Shaping a nanobody against a Kingella HEPN domain protein

A surface that mixes greasy and charged side chains sets a binder two tasks at once: cover the nonpolar groups closely, and leave each charge with either water or a partner. The site considered here, on a HEPN domain-containing protein from Kingella, is such a surface, built from helices and loops.

The target sequence, which may be one domain of the protein, is: MAAMNARDFLDYAQKQTGQSEAADRSAASRAYYAVYHACLDYAMVQGFDFSPFLHGGYHSQLIRFYTEHGNRQYRAIGKTLKQMRDCRVMADYALEAPFPVARAHNQIRQAVALLGTLEKLAAG

The starting nanobody, 116 residues long, is: QVQLQESGGGLVQAGGSLRLSCVASGRTISGFLMVWFRQAPGKERKFVAAIRGDKTGYAESVKGRFTISRDNAKNTVHLQMNSLKPEDTAVYYCHSYDFGRDQDYWGKGTQVTVSS

The predicted pose of the binder on its target:
Amino acid sequence: MAAMNARDFLDYAQKQTGQSEAADRSAASRAYYAVYHACLDYAMVQGFDFSPFLHGGYHSQLIRFYTEHGNRQYRAIGKTLKQMRDCRVMADYALEAPFPVARAHNQIRQAVALLGTLEKLAAG
Amino acid sequence: QVQLQESGGGLVQAGGSLRLSCVASGRTISGFLMVWFRQAPGKERKFVAAIRGDKTGYAESVKGRFTISRDNAKNTVHLQMNSLKPEDTAVYYCHSYDFGRDQDYWGKGTQVTVSS
């Protein structure tokens, strides 16, 4: 069965922010995964060449596919995706660092903008 | 824990077809990234095809000849290989990646040999 689309998920994640720091961190982490999967799906259609043994795993490989592309819209996606991955790492693992709700809000805003760029690439 | 088991390899003449299967056990793979890699003698493993949900991707060398698909009811991924060339000779490995747990799983591989 089809899962919730990325935009519906982000709308839901936005509504959960402000409930607690745990909820904010969860929203930031989940926002990253929603756009990561959208970026991966698009990259797969565009000939993304997976490598099983490169350092940094599939997250870094995907980000590099975008950041090293000749098309500047791809590079913008890659830059945003990298920033969002860093935020997700903070959200998931830096439990002693502060995580203000504004960080979750910014993460979701970046996710929405990134999806918009992907939609433009897919259309044209 | 996920275990992957490939089948369907064998010897085939150039121009022929084979269908590989990768059966997963342990967990449902319907939401996972599933990838076929291949390793030719003396070479590194290289990407062949990938599927996540209903999205697919292919290495340039196999586009138009190979088709990846999945059967969620059987927890199985298939690779239909048509118009086979001697260059397709390799051990084919099924690979699964669980993003939620950041875990990857590998099958043991199945040999495909394409004779000219």
């Amino acid at each position: 069965m089809a899962a919730m689309n990325a935009r519906d998920f982000l709308d839901y994640a936005q509504k959960q922010t402000g409930q607690s720091e745990a909820a904010d961190r969860s929203a930031a982490s989940r926002a990253y995964y929603a756009v990561y999967h959208a970026c991966l799906d698009y990259a797969m259609v565009q000939g993304f060449d997976f490598s099983p043994f490169l350092h940094g795993g599939y997250h870094s490989q995907l980000i590099r596919f975008y950041t090293e592309h000749g098309n500047r819209q791809y590079r913008a996606i890659g830059k945003t995706l990298k920033q969002m991955r860093d935020c997700r790492v903070m959200a998931d693992y830096a439990l002693e660092a502060p995580f203000p709700v504004a960080r979750a809000h910014n993460q979701i805003r970046q996710a929405v903008a990134l999806l918009g760029t992907l939609e433009k690439l897919a259309a044209g | 824990q996920v275990q992957l088991q490939e089948s369907g390899g064998g010897l085939v003449q150039a121009g022929g077809s084979l269908r590989l299967s990768c059966v997963a056990s342990g967990r449902t793979i319907s939401g996972f990234l599933m990838v076929w890699f291949r390793q030719a003698p003396g070479k590194e493993r290289k990407f062949v095809a990938a599927i996540r949900g209903d999205k697919t991707g292919y290495a340039e060398s196999v586009k138009g000849r190979f088709t990846i698909s999945r059967d969620n009811a059987k927890n199985t991924v298939h690779l239909q290989m048509n118009s086979l060339k001697p260059e397709d000779t390799a051990v084919y490995y099924c690979h699964s990646y669980d993003f939620g747990r950041d875990q990857d799983y590998w099958g043991k591989g199945t040999q495909v040999t394409v004779s000219s």

All structures and binding changes here are computed predictions, and none is measured. Residues are numbered sequentially along each chain, not by an antibody scheme. Mutations are always in the binder, and each variant is made from the running best, initially the starting nanobody.

What is the binding verdict on L33F with G57E? In CDR1, Leu33 rests against the target's Leu40, Phe50 and Tyr58, while Gly57 in CDR2 grazes target Met44. The verdict is unfavorable: predicted binding is far weaker. No reliable bound arrangement emerges, so contacts cannot show which mutation is responsible.

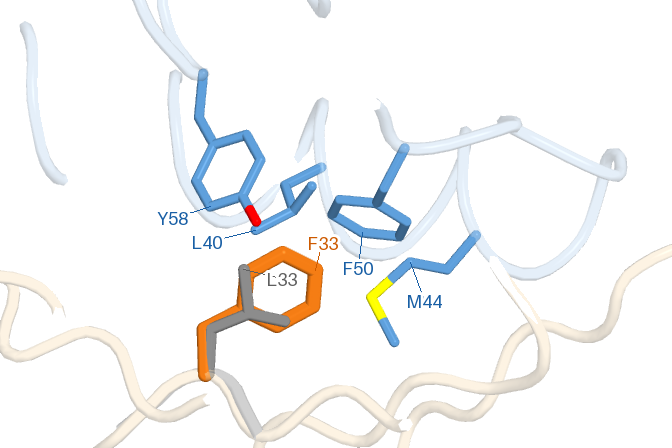
L33F is overlaid on the earlier pose near target Leu40, Met44, Phe50 and Tyr58, with the old side chain gray, the new one orange and target residues blue. These views use one predicted model apiece and draw its polar contacts as dashes; the text follows the consensus of the predictions, so the two can differ.

How do L33S and Y97R affect the bound state? They replace the same leucine and CDR3's Tyr97, both of which touch target Tyr58. The modelled complex is greatly destabilised. Its geometry is uncertain, but trading nonpolar surface for polar groups plausibly weakens the packing.

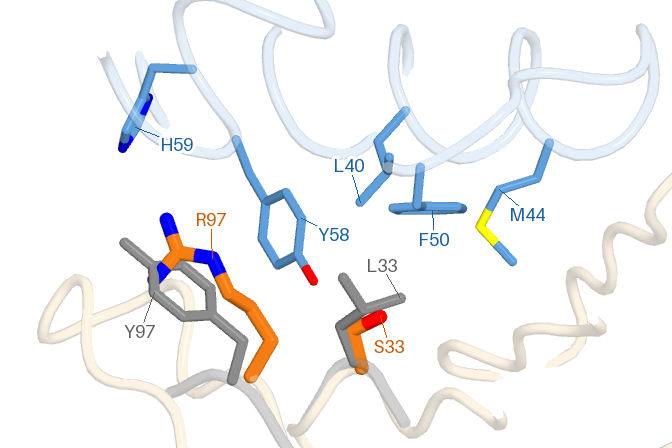
L33S and Y97R are overlaid on the earlier pose near target Leu40, Phe50 and Tyr58.

Do L33E and K55R undermine what the running best does well? Leu33 faces nonpolar side chains, and CDR2's Lys55 lies against target Asp41. Yes, predicted binding suffers badly. No dependable pose is found; burying a carboxylate seems a likelier cause than exchanging one positive residue for another.

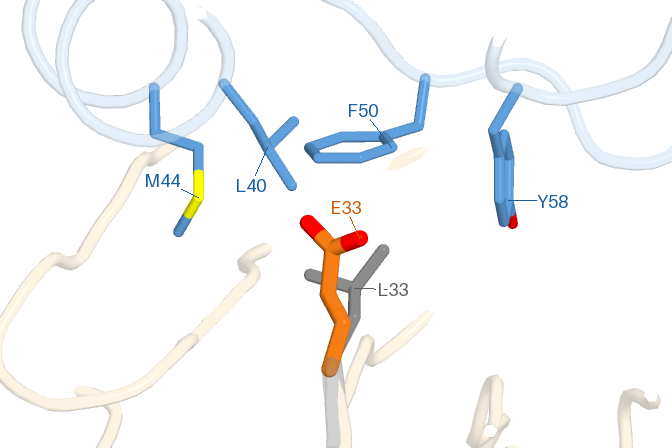
L33E is overlaid on the earlier pose beside target Leu40, Phe50 and Tyr58.

True or false: Y58I with Y97F changes binding very little? The binder's Tyr58, in CDR2, brushes target Met44 and Gly47, while its Tyr97 leans on the target's own Tyr58. True, by prediction, and the running best stays. Ile58 makes no lasting contact, and Phe97 keeps the ring packing, suggesting that the hydroxyl is dispensable. Binder Asp102 gains a hydrogen bond to target His59 and a salt bridge to target Arg88, without net benefit.

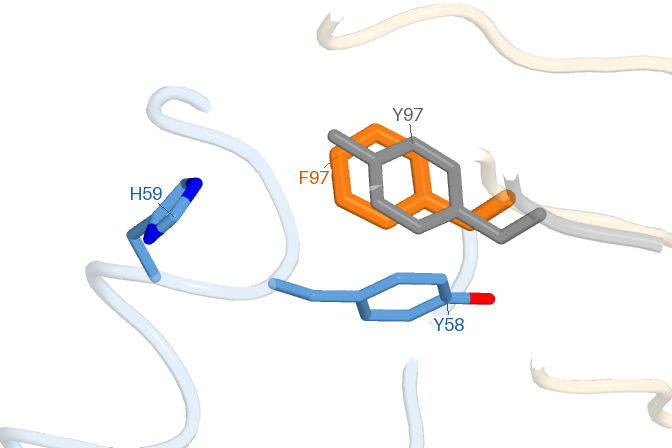
Y97F is shown beside target Tyr58 and His59.

True or false: with I51P and Y97R, the nanobody no longer binds as well? CDR2's Ile51 just reaches target Met44, and Tyr97 meets target Tyr58. True, it is expected to bind far less well. No convincing pose results. Proline may distort the backbone, and arginine may be a poor substitute for a ring.

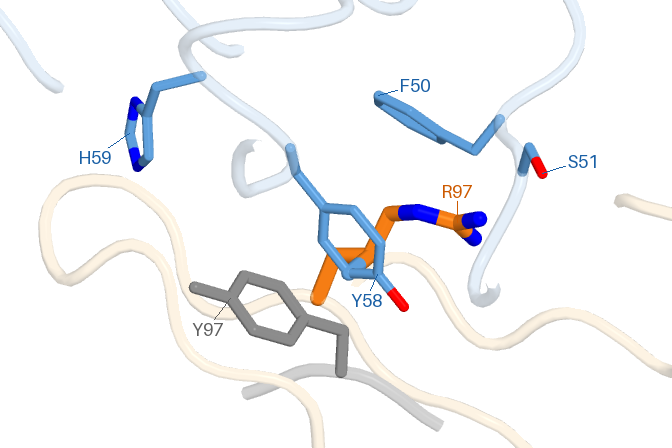
Y97R is shown with target Phe50, Ser51, Tyr58 and His59.

What is the verdict on A50D with G57A in CDR2? Ala50 sits against target Phe50, and Gly57 skims target Met44. Computed binding is much weaker. The binder cannot be placed reliably, perhaps because aspartate must shed water to approach a phenyl ring, though Ala57 may contribute.

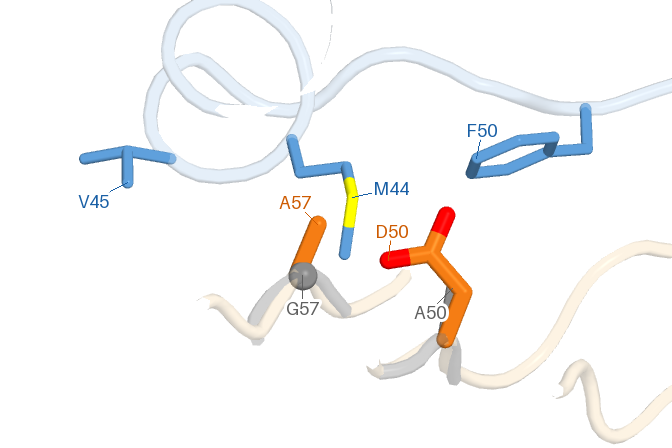
A50D and G57A are overlaid on the earlier pose near target Met44, Val45 and Phe50.

What does D104G do to the bound state? Asp104, in CDR3, has no steady partner on the target. The modelled complex is stabilised, and this variant becomes the running best. Gly104 only grazes target Tyr58, but the binder repositions. Its Leu33 trades target Tyr58 for Phe53, its Val35 reaches target Phe50, and its framework Phe37 moves from target Ser51 and Pro52 to Leu54. The benefit is probably indirect, arising from a freer backbone or the lost charge.

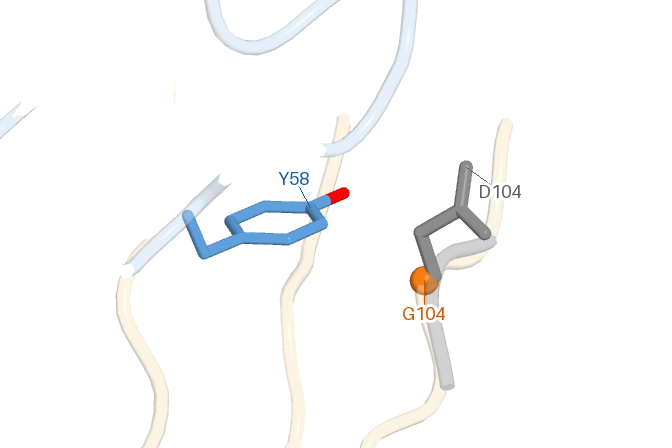
D104G is shown beside target Tyr58.

Does R52M undermine the running best? Arg52, in CDR2, lies against target His37 and forms a salt bridge with target Asp41. Yes, predicted binding falls steeply. Met52 touches target His37, Leu40 and Met44, while binder Leu33 loses Leu40. Extra nonpolar contact apparently cannot replace the charge pair.

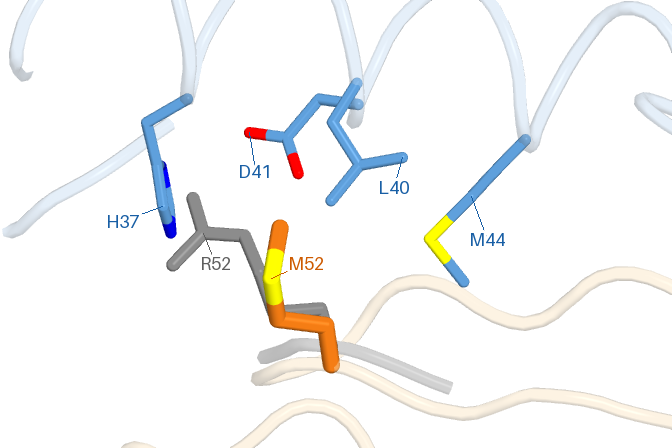
R52M is shown with target His37, Leu40, Asp41 and Met44.

True or false: L33I makes little difference? Leu33 now nestles against target Leu40, Phe50 and Phe53. False; predicted binding deteriorates. Ile33 keeps Leu40 and Phe50 but misses Phe53, probably because branching nearer the backbone leaves less bulk at the tip.

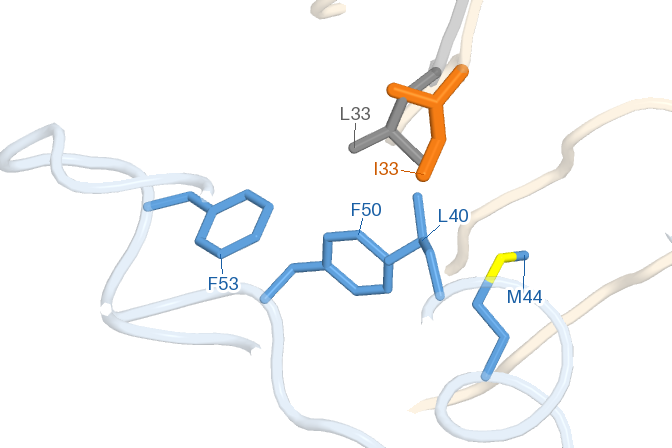
L33I is shown with target Leu40, Phe50 and Phe53.

True or false: A50T with Y97G falls short of the running best? Ala50 contacts target Phe50, and Tyr97 contacts target Tyr58. True, by a wide computed margin. Thr50 adds target Met44, but Gly97 hardly reaches Tyr58, the pose moves, and binder Val35 loses Phe50. Removing the ring is a likely cost, although it is not tested alone.

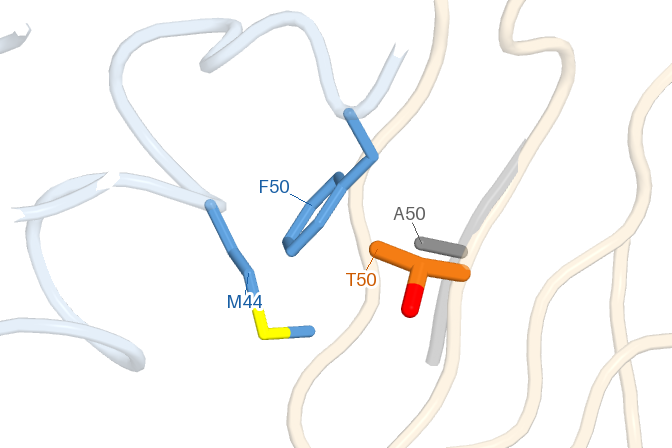
A50T is shown beside target Met44 and Phe50.

What is the verdict on I51W? Ile51 makes only glancing contact with target Met44. It is unfavorable, with weaker predicted binding. Trp51 touches Met44 just as lightly, so the contacts do not explain the loss.

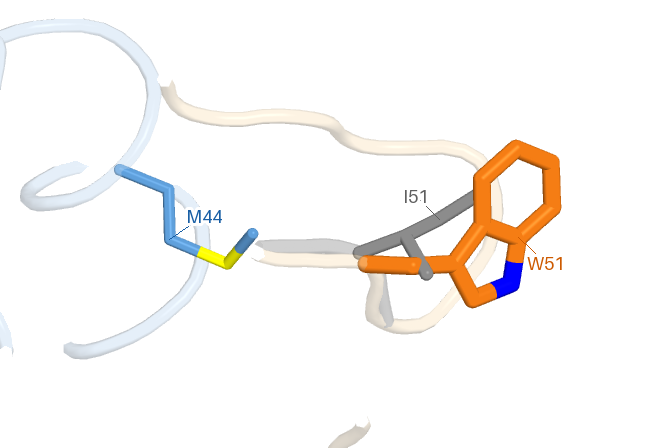
I51W is shown beside target Met44.

How does the bound state respond to L33F with V35L in CDR1? Leu33 touches target Leu40, Phe50 and Phe53, and Val35 shares Phe50. It is predicted to be more stable, and both mutations are carried forward. Phe33 keeps the leucine's partners and adds target Met44, while Leu35 only brushes Phe50. Binder Ala50 switches from Phe50 to Met44, and binder Phe37 regains target Ser51. The larger ring may fill this patch better. The earlier loss with L33F could therefore reflect G57E, or the absence of Leu35 and Gly104.

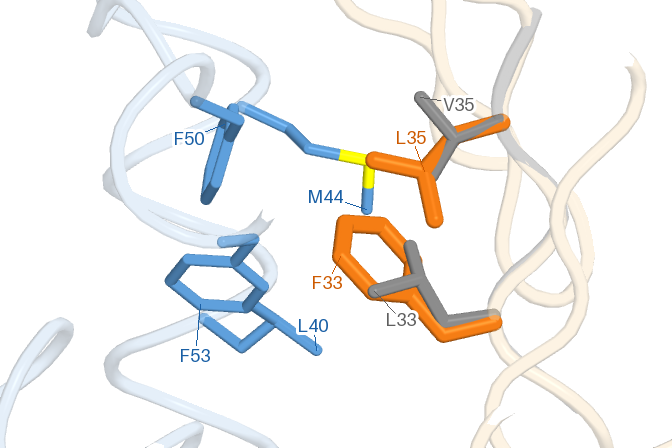
L33F and V35L are shown with target Leu40, Met44, Phe50 and Phe53.

Does F33Y undercut the running best? Phe33 spans target Leu40, Met44, Phe50 and Phe53. Yes, modelled binding weakens. Tyr33 hydrogen-bonds to target His37 and Asp41 but leaves Phe50 and Phe53, and binder Arg52 loses its packing against His37. Satisfying the hydroxyl seems to draw the ring away from more valuable neighbours.

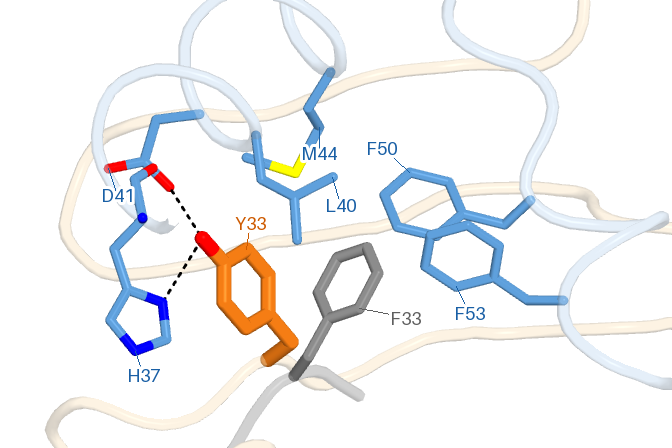
F33Y is shown with target His37, Asp41, Phe50 and Phe53.

True or false: G57F leaves binding much as it is? Gly57 only skims target Met44. False; predicted binding deteriorates sharply. Phe57 presses on target Asp41 and Met44, and the binder shifts. Its Lys55 gains a salt bridge to Asp41, but its Phe33 loses target Phe53 and its Phe37 loses target Ser51 and Leu54. The added bulk probably levers the binder out of a better fit.

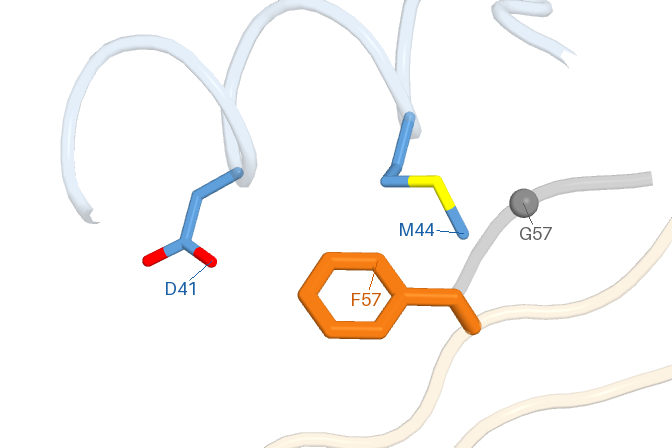
G57F is shown beside target Asp41 and Met44.

True or false: with Y97W and D102Y in CDR3, the nanobody binds less well? Tyr97 rests on target Tyr58, and Asp102 lightly touches target Tyr58 and His59. True, and the predicted loss is large. Trp97 retains Tyr58, which binder Phe33 also reaches, and Tyr102 settles against His59. These contacts do not explain the loss; crowding or the missing negative charge might.

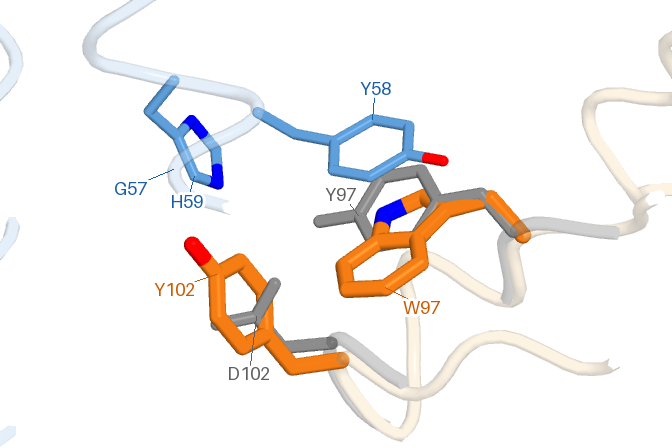
Y97W and D102Y are shown with target Gly57, Tyr58 and His59.

What is the verdict on H95Y with G104A? In CDR3, His95 hydrogen-bonds to target Tyr58, which Gly104 grazes. Binding is expected to be far weaker. No trustworthy pose emerges. Tyrosine may disrupt the hydrogen bond, or alanine may restrict the loop.

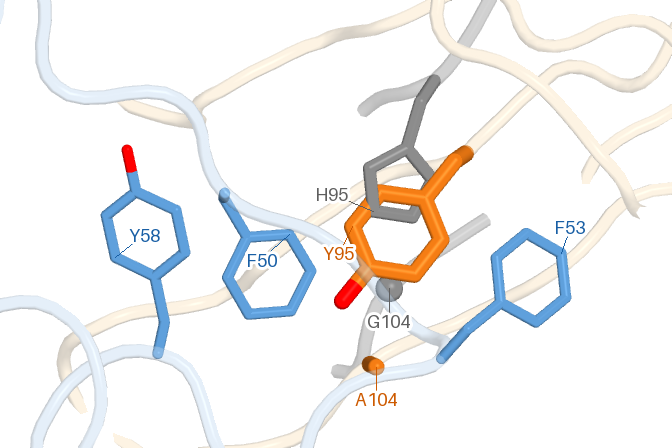
H95Y and G104A are shown with target Phe50, Phe53 and Tyr58.

How do L35F and F99Y affect the bound state? Leu35 brushes target Phe50, while CDR3's Phe99 covers target Tyr36, His37 and Leu40. Its computed stability is essentially unaltered, and neither mutation is kept. Phe35 takes up target Phe50 and Phe53 as binder Phe33 leaves them for His37 and Asp41, and Tyr99 gives up Leu40. Gains and losses appear to cancel.

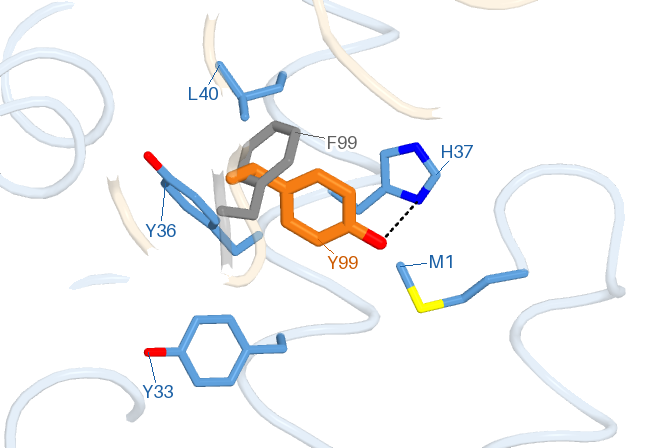
F99Y is shown with target Tyr33, Tyr36, His37 and Leu40.

Do Y97F and G100D undermine the running best? Tyr97 lies against target Tyr58, and Gly100, also in CDR3, has no lasting contact. No, they build on it: predicted binding improves, and both are kept. Phe97 touches target Tyr36, Phe53 and Tyr58, Asp100 forms a salt bridge with target Arg88, and the backbone of binder Phe99 hydrogen-bonds to target His59. Y97F brings no gain when paired with Y58I, which hints that the new charge matters, but neither mutation is isolated.

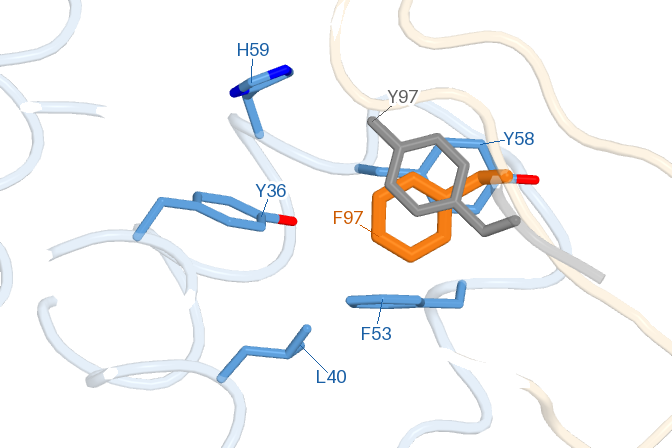
Y97F is shown with target Tyr36, Phe53, Tyr58 and His59.

True or false: R52K with D54S in CDR2 hardly changes binding? Arg52 touches target His37 and pairs with target Asp41, while Asp54 has no steady partner. False; modelled binding is far worse. Lys52 keeps the salt bridge and adds a hydrogen bond to His37, yet binder Ala50, Lys55 and Phe97 lose target Met44, Val45 and Tyr36, respectively. Arginine's shape may matter beyond its charge, though D54S could also be responsible.

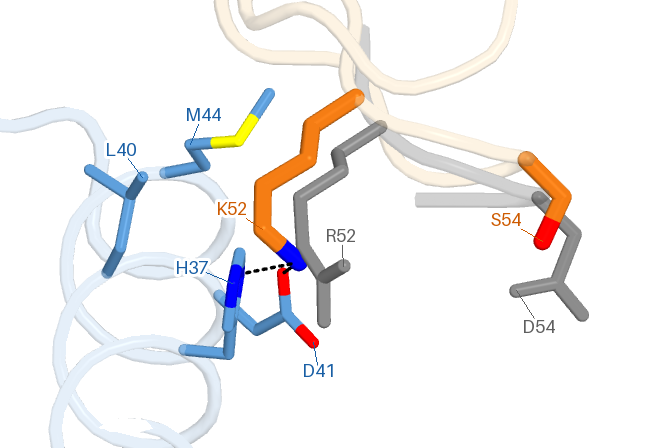
R52K and D54S are shown with target His37, Leu40, Asp41 and Met44.

The best design overall carries L33F, V35L, Y97F, G100D and D104G. It is predicted to bind far better than the starting nanobody, through a confidently modelled interface.

Its sequence is: QVQLQESGGGLVQAGGSLRLSCVASGRTISGFFMLWFRQAPGKERKFVAAIRGDKTGYAESVKGRFTISRDNAKNTVHLQMNSLKPEDTAVYYCHSFDFDRDQGYWGKGTQVTVSS

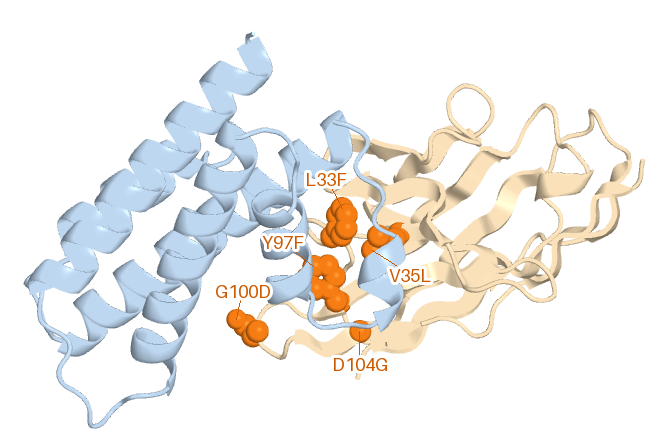
The final complex is shown with the target pale blue, the binder pale orange and the side chains that differ from the start as orange spheres.

For this target, the predictions favor a nonpolar centre bordered by matched charges. At binder position 33 they favor phenylalanine, introduced with Leu35, to cover target Leu40, Met44, Phe50 and Phe53. The binder's framework Phe37, Phe47 and Trp106 extend that cover along the target stretch from Asp49 to Leu54. In CDR3, Phe97 meets target Tyr36, Phe53 and Tyr58, and Phe99 lies among target Tyr32, Tyr33, Tyr36 and His37. Tyrosine also appears tolerable at both positions.

Around this centre, the favored polar pairings are binder Arg52 with target Asp41, binder Asp100 with target Arg88, binder His95 with target Tyr58, and binder Asp102 with the target backbone at Tyr58 and His59. Glycine is preferred to aspartate at binder position 104.

Single mutations argue against isoleucine or tyrosine at binder position 33, methionine at 52, and large rings at 51 or 57. Paired mutations warn, less certainly, against serine or glutamate at 33, polar residues at 50, and arginine, glycine or tryptophan at 97. New contacts alone do not ensure better predicted binding, and the favored designs keep both the packing around target Phe50 and Phe53 and the arginine salt bridge to target Asp41.